The target was a bacterial protein with an alkyl hydroperoxide reductase subunit C/thiol-specific antioxidant domain, and its sequence was: MIYKNEEFDLIDEFIDIGYMAEDIEVKDLDDKDLLVKKSNEKRTIQIFLSFPNYEEFKDEINFFDEFINSAKVDISTYLIFDKKINTPKFKKLITIFDTNEDFASLYGTKIVNGKYENCLTKALFIIGKDGAIYHIDMPTNLEKEFNLDVVRVELNRAYQSYTGVGCH

The site took in the target's C-terminal helix, a neighbouring helix and loop, a strand and stretches near the N-terminus. The binder was a three-helix minibinder of 80 residues, which started as: SESEERRRLIEELKGIFLLFNEDYSNLSEEELYREGRDLHERVDEYERENYPPYSSSLGESLEGRRERFREWRRRRRRRR

The two are predicted to dock like this:
Amino acid sequence: MIYKNEEFDLIDEFIDIGYMAEDIEVKDLDDKDLLVKKSNEKRTIQIFLSFPNYEEFKDEINFFDEFINSAKVDISTYLIFDKKINTPKFKKLITIFDTNEDFASLYGTKIVNGKYENCLTKALFIIGKDGAIYHIDMPTNLEKEFNLDVVRVELNRAYQSYTGVGCH
Amino acid sequence: SESEERRRLIEELKGIFLLFNEDYSNLSEEELYREGRDLHERVDEYERENYPPYSSSLGESLEGRRERFREWRRRRRRRR
């Protein structure tokens, strides 16, 4: 992993496309406990979106909020940081804090050395209505923005793939 | 077949437009096909820069993409 010409490593854990996602216990902006389940009651597609911090990535984060706000289907989109910080209120992004390290350890997103030690890396997970992981994007250079063409293609594939009851 | 692949690509692009409330009623099938091809060229370029290896094609299975991602992640793991 590289950011601003500095190298760093991620935790030696991972989750993979085709695995079932993992539930995470997090905190919300009001410091209240929240369980984010891999398959929610509304059966929405979910996005887990993490960054090392808000201030260095705020332009990209705000652009992603506008992008998700443009979708015509309900997509539950969580913006995840390792610890409580101040963010503005977003149109669609739901800010949560991985204070228990459930996201960090189960999804393999924790930075373990360097300047951003213990922060979450830049990562995007698309979780289908069935709770399976359909897409993972973890850029090796954190200066690279997420490609929204990729996200649109993968959201459409996740949306179209779940058409019936039961798994085949 | 090229006819079947073309049809899938057009339907995929229509699906994306509907998800994001984009109007495609003024686009011909040829224009939709071309836009879909251009979209996937941009996707393939991004994936080459950020994922190994080079080929992402229309119709690639979730299982095939999963295997490429596993291999890419194994190579990125810290080794000490």
């Amino acid at each position: 992993m590289i950011y601003k010409n500095e190298e760093f490593d991620l935790i030696d854990e991972f989750i993979d496309i085709g695995y079932m996602a993992e539930d995470i216990e997090v905190k919300d902006l009001d410091d209240k406990d929240l369980l984010v389940k891999k398959s929610n009651e509304k059966r929405t597609i979910q996005i887990f979106l993490s960054f090392p911090n808000y201030e260095e990535f705020k332009d990209e984060i705000n652009f992603f909020d506008e992008f998700i706000n443009s979708a015509k289907v309900d997509i539950s989109t969580y913006l995840i940081f390792d610890k409580k910080i101040n963010t503005p209120k977003f149109k669609k992004l739901i800010t949560i804090f991985d204070t228990n390290e459930d996201f960090a350890s189960l999804y393999g997103t924790k930075i373990v050395n360097g300047k951003y030690e213990n922060c979450l890396t830049k990562a995007l997970f698309i979780i289908g209505k069935d709770g399976a992981i359909y897409h993972i994007d973890m850029p090796t250079n954190l200066e690279k923005e997420f490609n929204l063409d990729v996200v649109r293609v993968e959201l459409n594939r996740a949306y179209q793939s779940y058409t019936g009851v039961g798994c085949h | 077949s090229e006819s079947e692949e073309r049809r899938r690509l057009i339907e995929e692009l229509k699906g994306i437009f509907l998800l994001f409330n984009e109007d495609y009623s003024n686009l011909s099938e040829e224009e939709l096909y071309r836009e879909g091809r251009d979209l996937h060229e941009r996707v393939d370029e991004y994936e080459r820069e950020n994922y190994p290896p080079y080929s992402s094609s229309l119709g690639e299975s979730l299982e095939g993409r999963r295997e490429r991602f596993r291999e890419w992640r194994r190579r990125r793991r810290r080794r000490r």

Every structure and binding effect described here was a computational prediction, not a measurement.

## Mutant 1: positions 46 and 65

The substitutions were Y to R at position 46 and R to Y at position 65. In helix 2, Y46 had hydrogen-bonded to target D137 and rested against N147 and V150. In helix 3, R65 had formed a salt bridge with target E154, near the like-charged R157. Against the running best, the starting design, the pair was predicted to give a poorer binder. R46 kept only N147, and Y65 made no lasting contact. Losing the ring's fit or the salt bridge could have been responsible, and neither substitution was kept.

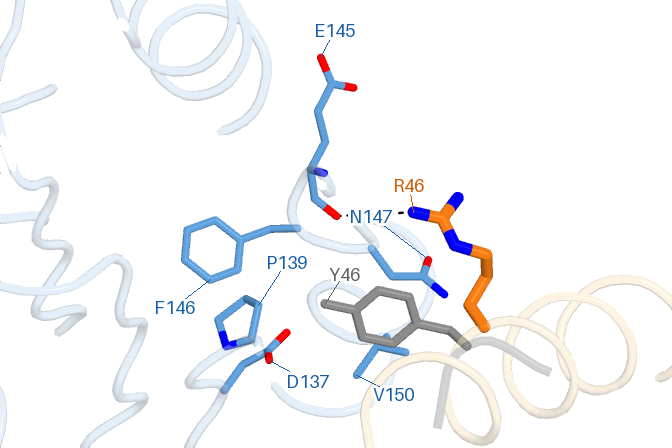
Y to R at position 46 near target D137, N147 and V150, with the old side chain gray, the new one orange and target residues blue. In every panel, a dashed line is a polar contact in that particular model; the text counts only contacts that most of the models share.

## Mutant 2: position 76

R to H at position 76 replaced a helix 3 residue lying against target M1 and T140. Introducing it left predicted affinity about the same, so it was set aside. H76 reached only T140, while binder Y46 picked up target K144. The M1 contact was apparently worth little.

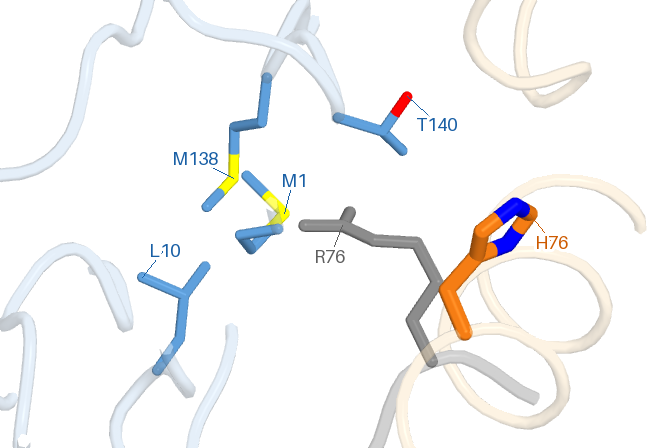
R to H at position 76, with target M1, L10, M138 and T140.

## Mutant 3: position 12

Next came E to Y at position 12, in helix 1. E12 had made a salt bridge with target R157 and a backbone hydrogen bond to N156. What followed for modelled binding was a large impairment, and E12 stayed. Y12 kept the backbone bond and hydrogen-bonded to R157, but the charge pairing was gone, as was binder H40's contact with target V153. A neutral hydroxyl was probably a poor stand-in for a carboxylate beside that arginine.

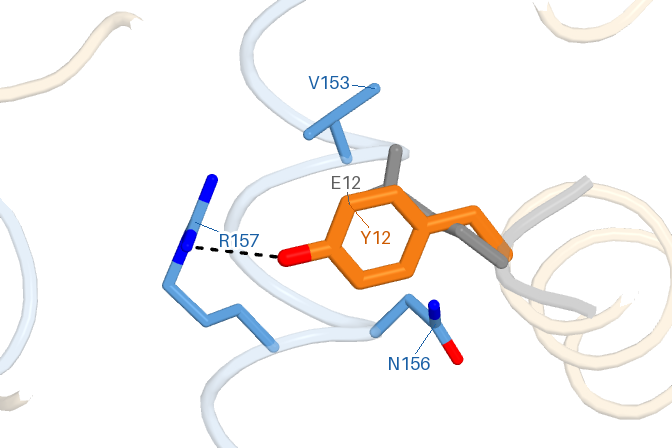
E to Y at position 12, with target V153, N156 and R157.

## Mutant 4: position 21

N to Q at position 21 lengthened a residue in the loop after helix 1 that had leaned on target K72. The mutant was predicted to bind much like the running best and was not adopted. Q21 only grazed K72, suggesting that close contact there was dispensable.

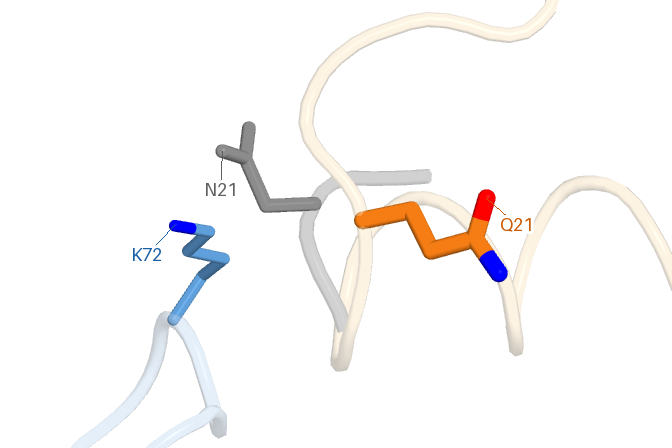
N to Q at position 21, with target K72.

## Mutant 5: position 21

N to L at position 21 put a hydrophobic side chain in place of the amide beside target K72. This decreased predicted affinity, and it was dropped. L21 still lay against K72, so the contacts did not explain the loss. Leucine may have suited this loop less well than the polar amides did.

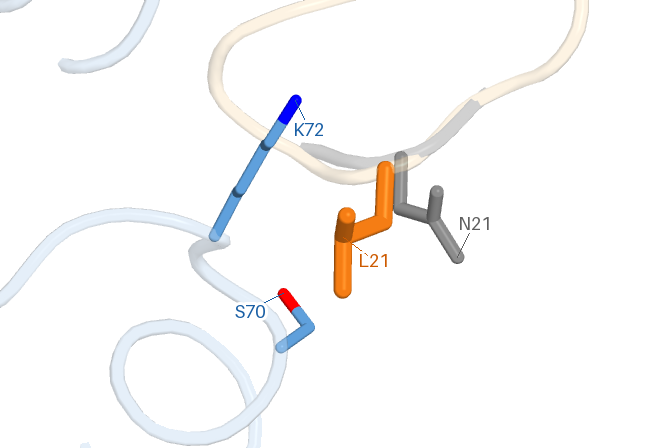
N to L at position 21, with target S70 and K72.

## Mutant 6: position 58

The binder was changed by L to E at position 58, a loop residue with no persistent hold on the target. Computed binding was enhanced, and this became the running best. E58 made no lasting contact either. However, binder R66 took over from R65 in pairing with target E154, R74 reached target F14, and F69 left target I136. The benefit was presumably indirect, perhaps from a charged loop residue altering how helix 3 sat.

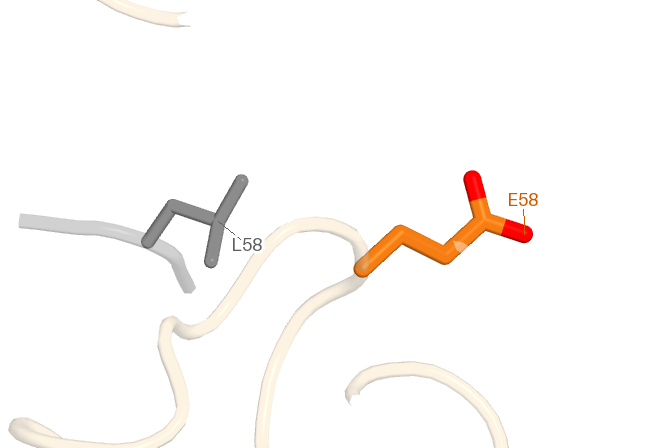
L to E at position 58, with the old binder laid onto the new pose and no target residue close enough to draw.

## Mutant 7: positions 18 and 21

L to R at position 18 came with N to G at position 21. L18, in helix 1, had brushed target K72, while N21 had rested against it. Against the running best, the pair was predicted to make a better binder, and both were carried forward alongside E58. R18 and G21 only skimmed K72, so the contacts offered no clear explanation. Glycine may have eased the turn out of the helix, or arginine may have suited an exposed spot, but neither was tested alone.

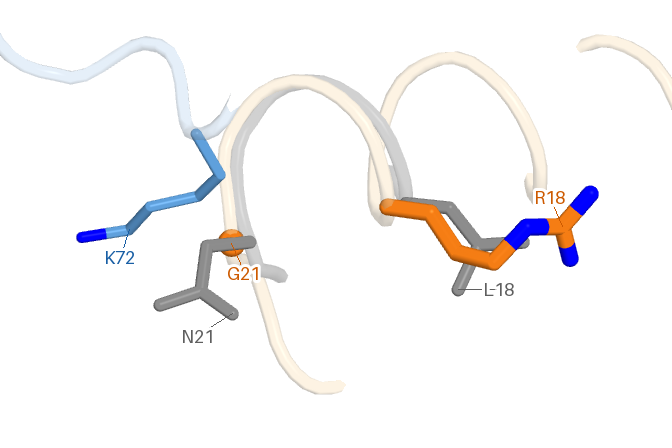
N to G at position 21 and L to R at position 18, with target K72.

## Mutant 8: positions 55 and 77

This mutant combined S to T at position 55 with R to K at position 77. Loop residue S55 had had no regular target contact. R77, in helix 3, had hydrogen-bonded to the backbone of target I11 and E13 and formed a salt bridge with D12. Introducing the pair left expected affinity essentially unchanged, and neither was kept. T55 grazed target R157, and K77 retained only the salt bridge, so the backbone bonds seemed expendable.

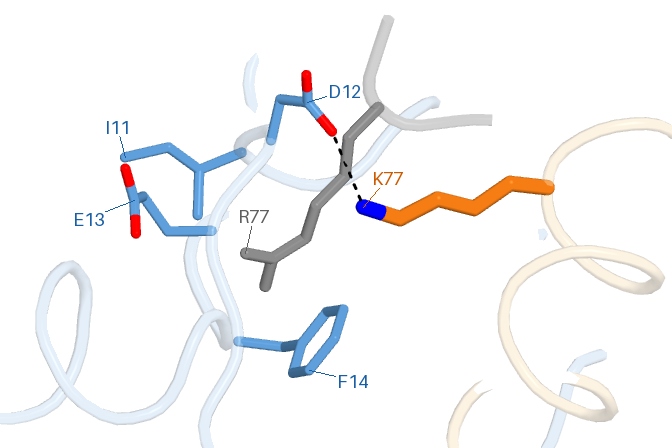
R to K at position 77, with the old binder laid onto the new pose and target I11, D12, E13 and F14.

## Mutant 9: positions 49 and 62

The substitutions were E to R at position 49 and L to F at position 62. E49, in helix 2, had paired with target K144, while L62, in helix 3, had no stable contact by this stage. No net effect on binding was predicted, and the running best stood. R49 put like charges together at K144, F62 stayed off the target, and binder F69 regained target I136. Tolerance of the charge reversal suggested a weak, solvent-exposed salt bridge.

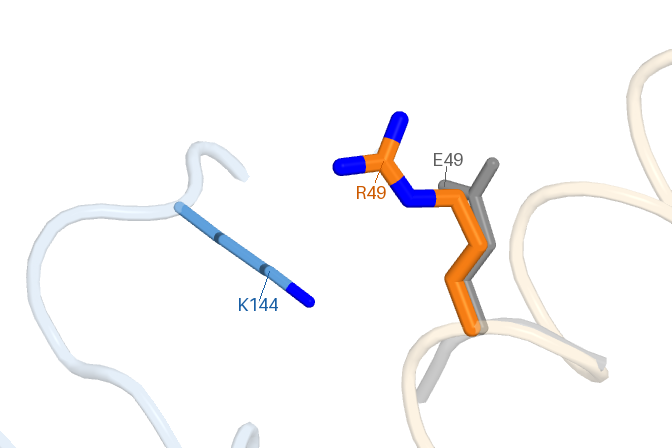
E to R at position 49, with target K144.

## Mutant 10: positions 47 and 77

E to R at position 47 accompanied R to A at position 77. E47, in helix 2, had lacked a lasting contact, whereas R77 had gripped target I11, D12 and E13. The result was predicted to be about as good a binder as the running best, which stayed. R47 formed a salt bridge with target E154 but approached the positive R157, and A77 scarcely reached D12. Gains and losses may have cancelled, or both may have been small.

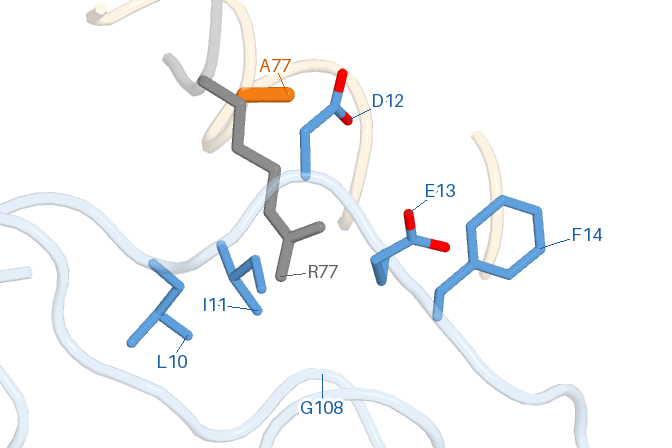
R to A at position 77, with target I11, D12, E13 and F14.

## Mutant 11: position 76

R to Y at position 76 replaced an arginine that now only skimmed target M1, F8 and D9. Introducing it left modelled affinity about where it was, so it was not retained. Y76 hydrogen-bonded to the M1 backbone and lay against M1 and T140, while binder R77 lost its bond to target I11. As with histidine, this edge position appeared to matter little.

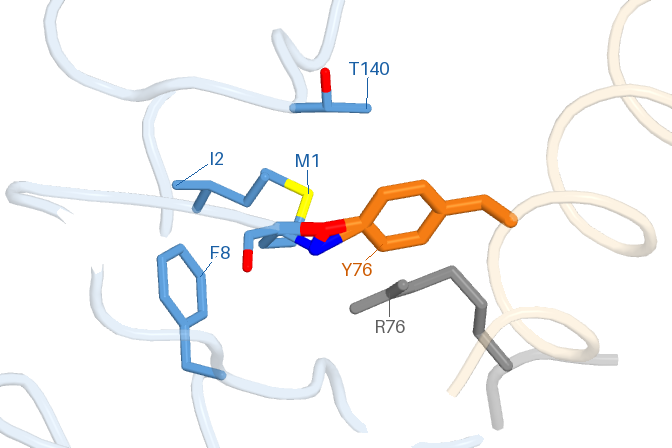
R to Y at position 76, with the old binder laid onto the new pose and target M1, I2, F8 and T140.

## Mutant 12: position 73

The binder was changed by R to A at position 73, in helix 3. R73 had hydrogen-bonded to the backbone of target G108 and rested on M138. There was no net effect on predicted binding, and the arginine stayed. A73 lost both contacts, while binder R78 found target V112. This end of the helix probably contributed little, or could compensate.

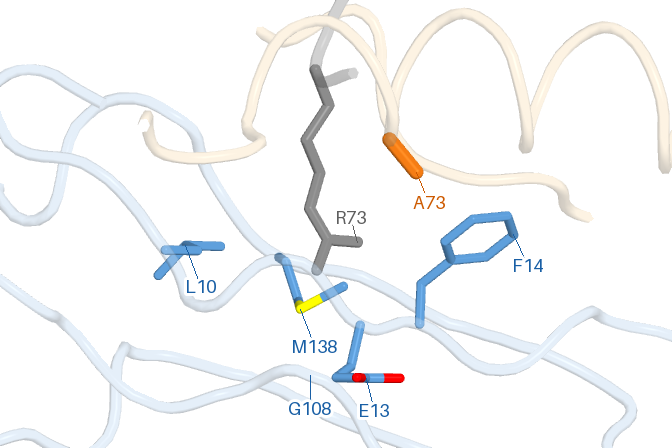
R to A at position 73, with target F14, G108 and M138.

## Mutant 13: positions 19 and 20

L to S at position 19 and F to D at position 20 altered the end of helix 1. L19 had nestled among target V73, L155, N156 and Y159, with a backbone-to-backbone hydrogen bond to K72. F20 had sat against target F67, A71 and R152. Against the running best, the pair was predicted to give a far poorer binder, and it was discarded. Neither new residue held the target, and the pose shifted, with binder I16 moving over to target K72, V73 and L155. Small polar side chains presumably could not cover this hydrophobic patch, though the blame could not be divided between them.

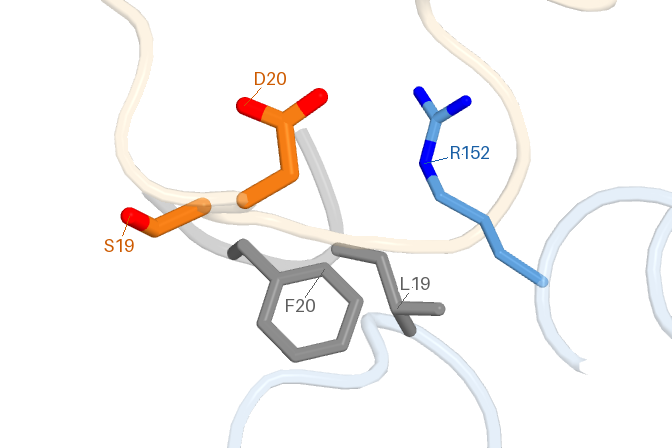
L to S at position 19 and F to D at position 20, with the old binder laid onto the new pose and target R152.

## Mutant 14: position 19

L to R at position 19 changed only the leucine lodged among target V73, L155, N156 and Y159. Introducing it lowered predicted affinity, so L19 stayed. R19 kept the backbone bond to target K72 and still touched V73 and Y159, but lost L155 and N156. Arginine's aliphatic stem likely replaced only part of leucine's branched, nonpolar surface.

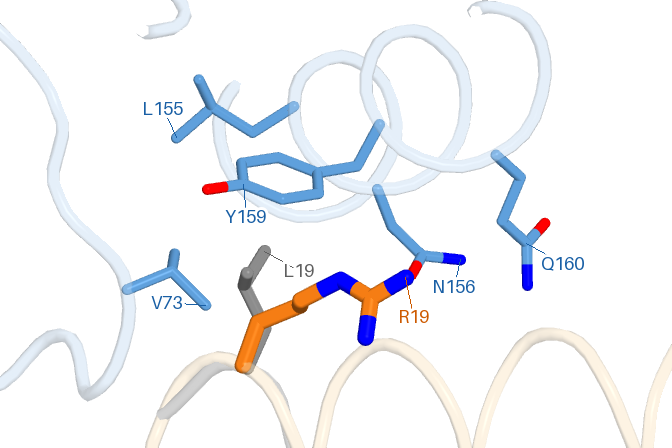
L to R at position 19, with target V73, L155, N156 and Y159.

## Mutant 15: positions 77 and 79

R to Q at position 77 was paired with R to H at position 79. R77 had bound target I11, D12 and E13, while R79, in the tail, had made no consistent contact. Computed binding showed no net change, and neither was adopted. Q77 only brushed I11 and D12, and H79 stayed free. Together with the lysine and alanine mutants, this suggested that R77 mattered less than its contacts implied.

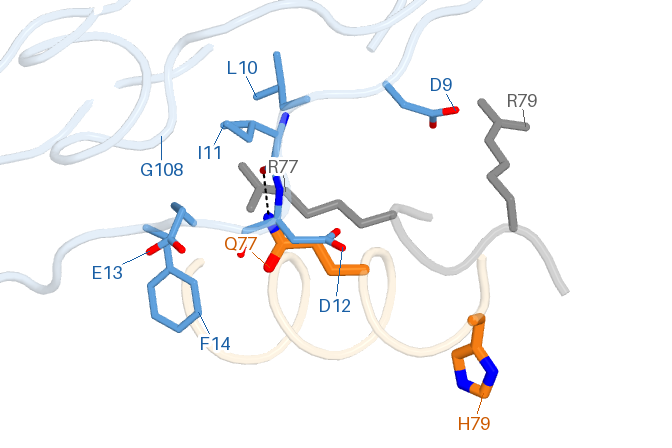
R to Q at position 77 and R to H at position 79, with target I11, D12, E13 and F14.

## Mutant 16: position 16

I to T at position 16 replaced a helix 1 residue pressed against target R152, V153 and N156. Against the running best, this was predicted to leave a poorer binder, and it was not kept. T16 reached only R152. Threonine is also beta-branched, but was probably too short and polar to cover V153.

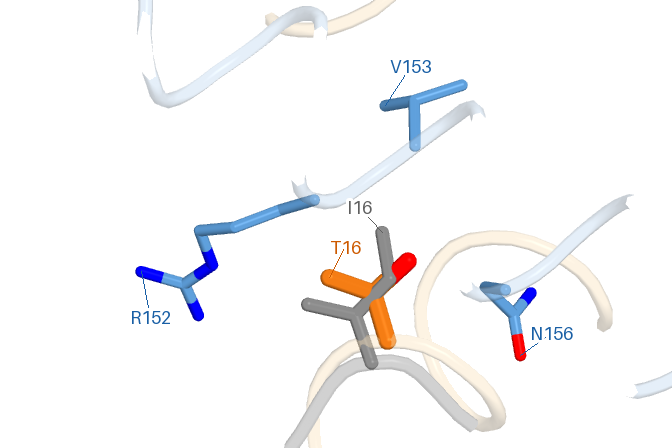
I to T at position 16, with target R152, V153 and N156.

## Mutant 17: positions 20 and 66

F to W at position 20 came with R to H at position 66. F20 had contacted target F67, A71 and R152, and R66 had lain against target I17. Introducing both left predicted affinity about the same, and the running best stood. W20 kept those partners, added target L155 and hydrogen-bonded to S70, while binder L19 lost L155. H66 still touched I17. The larger ring seemed to fit, but partly by taking over its neighbour's contact.

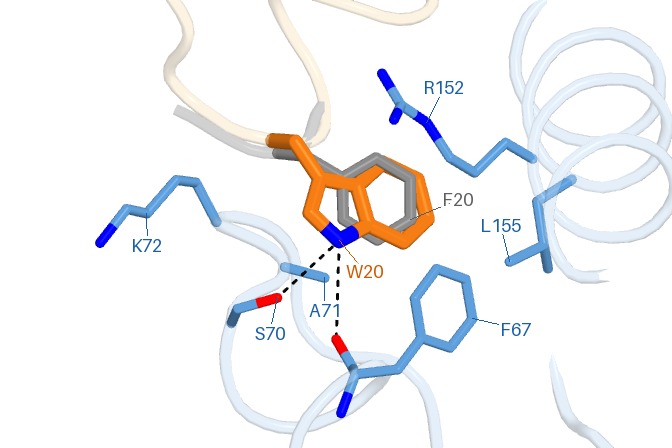
F to W at position 20, with target F67, S70, A71, R152 and L155.

## The overall best and the target's preferences

The best design was mutant 7, which carried R18, G21 and E58 and was predicted to bind better than the start, with a confidently modelled interface: SESEERRRLIEELKGIFRLFGEDYSNLSEEELYREGRDLHERVDEYERENYPPYSSSEGESLEGRRERFREWRRRRRRRR

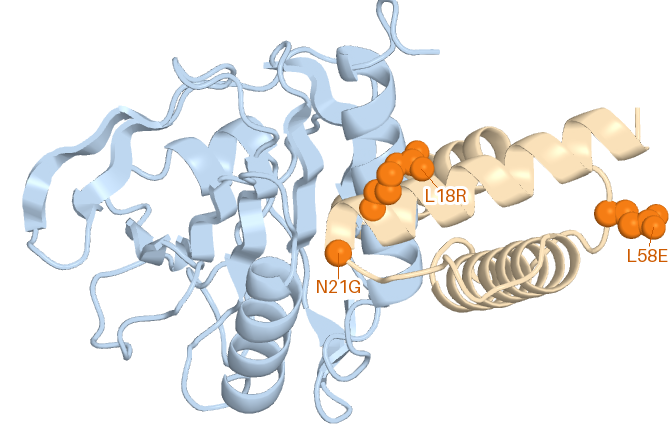
The final complex, with the target pale blue, the binder pale orange and side chains that differ from the start as orange spheres.

The predictions favored keeping helix 1 as the anchor. That meant an acid at binder position 12 facing target R157, branched hydrophobics at 16 and 19 against target V153, V73, L155 and Y159, and an aromatic at 20 beside target F67 and A71. Binder Y46 against target D137 and V150 also looked worth keeping, though it was never changed alone.

The predicted gains came from substitutions with little or no target contact, namely E58 and the R18 and G21 pair. Binder positions 49, 73, 76 and 77 tolerated the loss or exchange of their contacts. What the predictions disfavored was leucine at 21, tyrosine in place of the acid at 12, and polar or charged replacements for the hydrophobic side chains at 16, 19 and probably 20.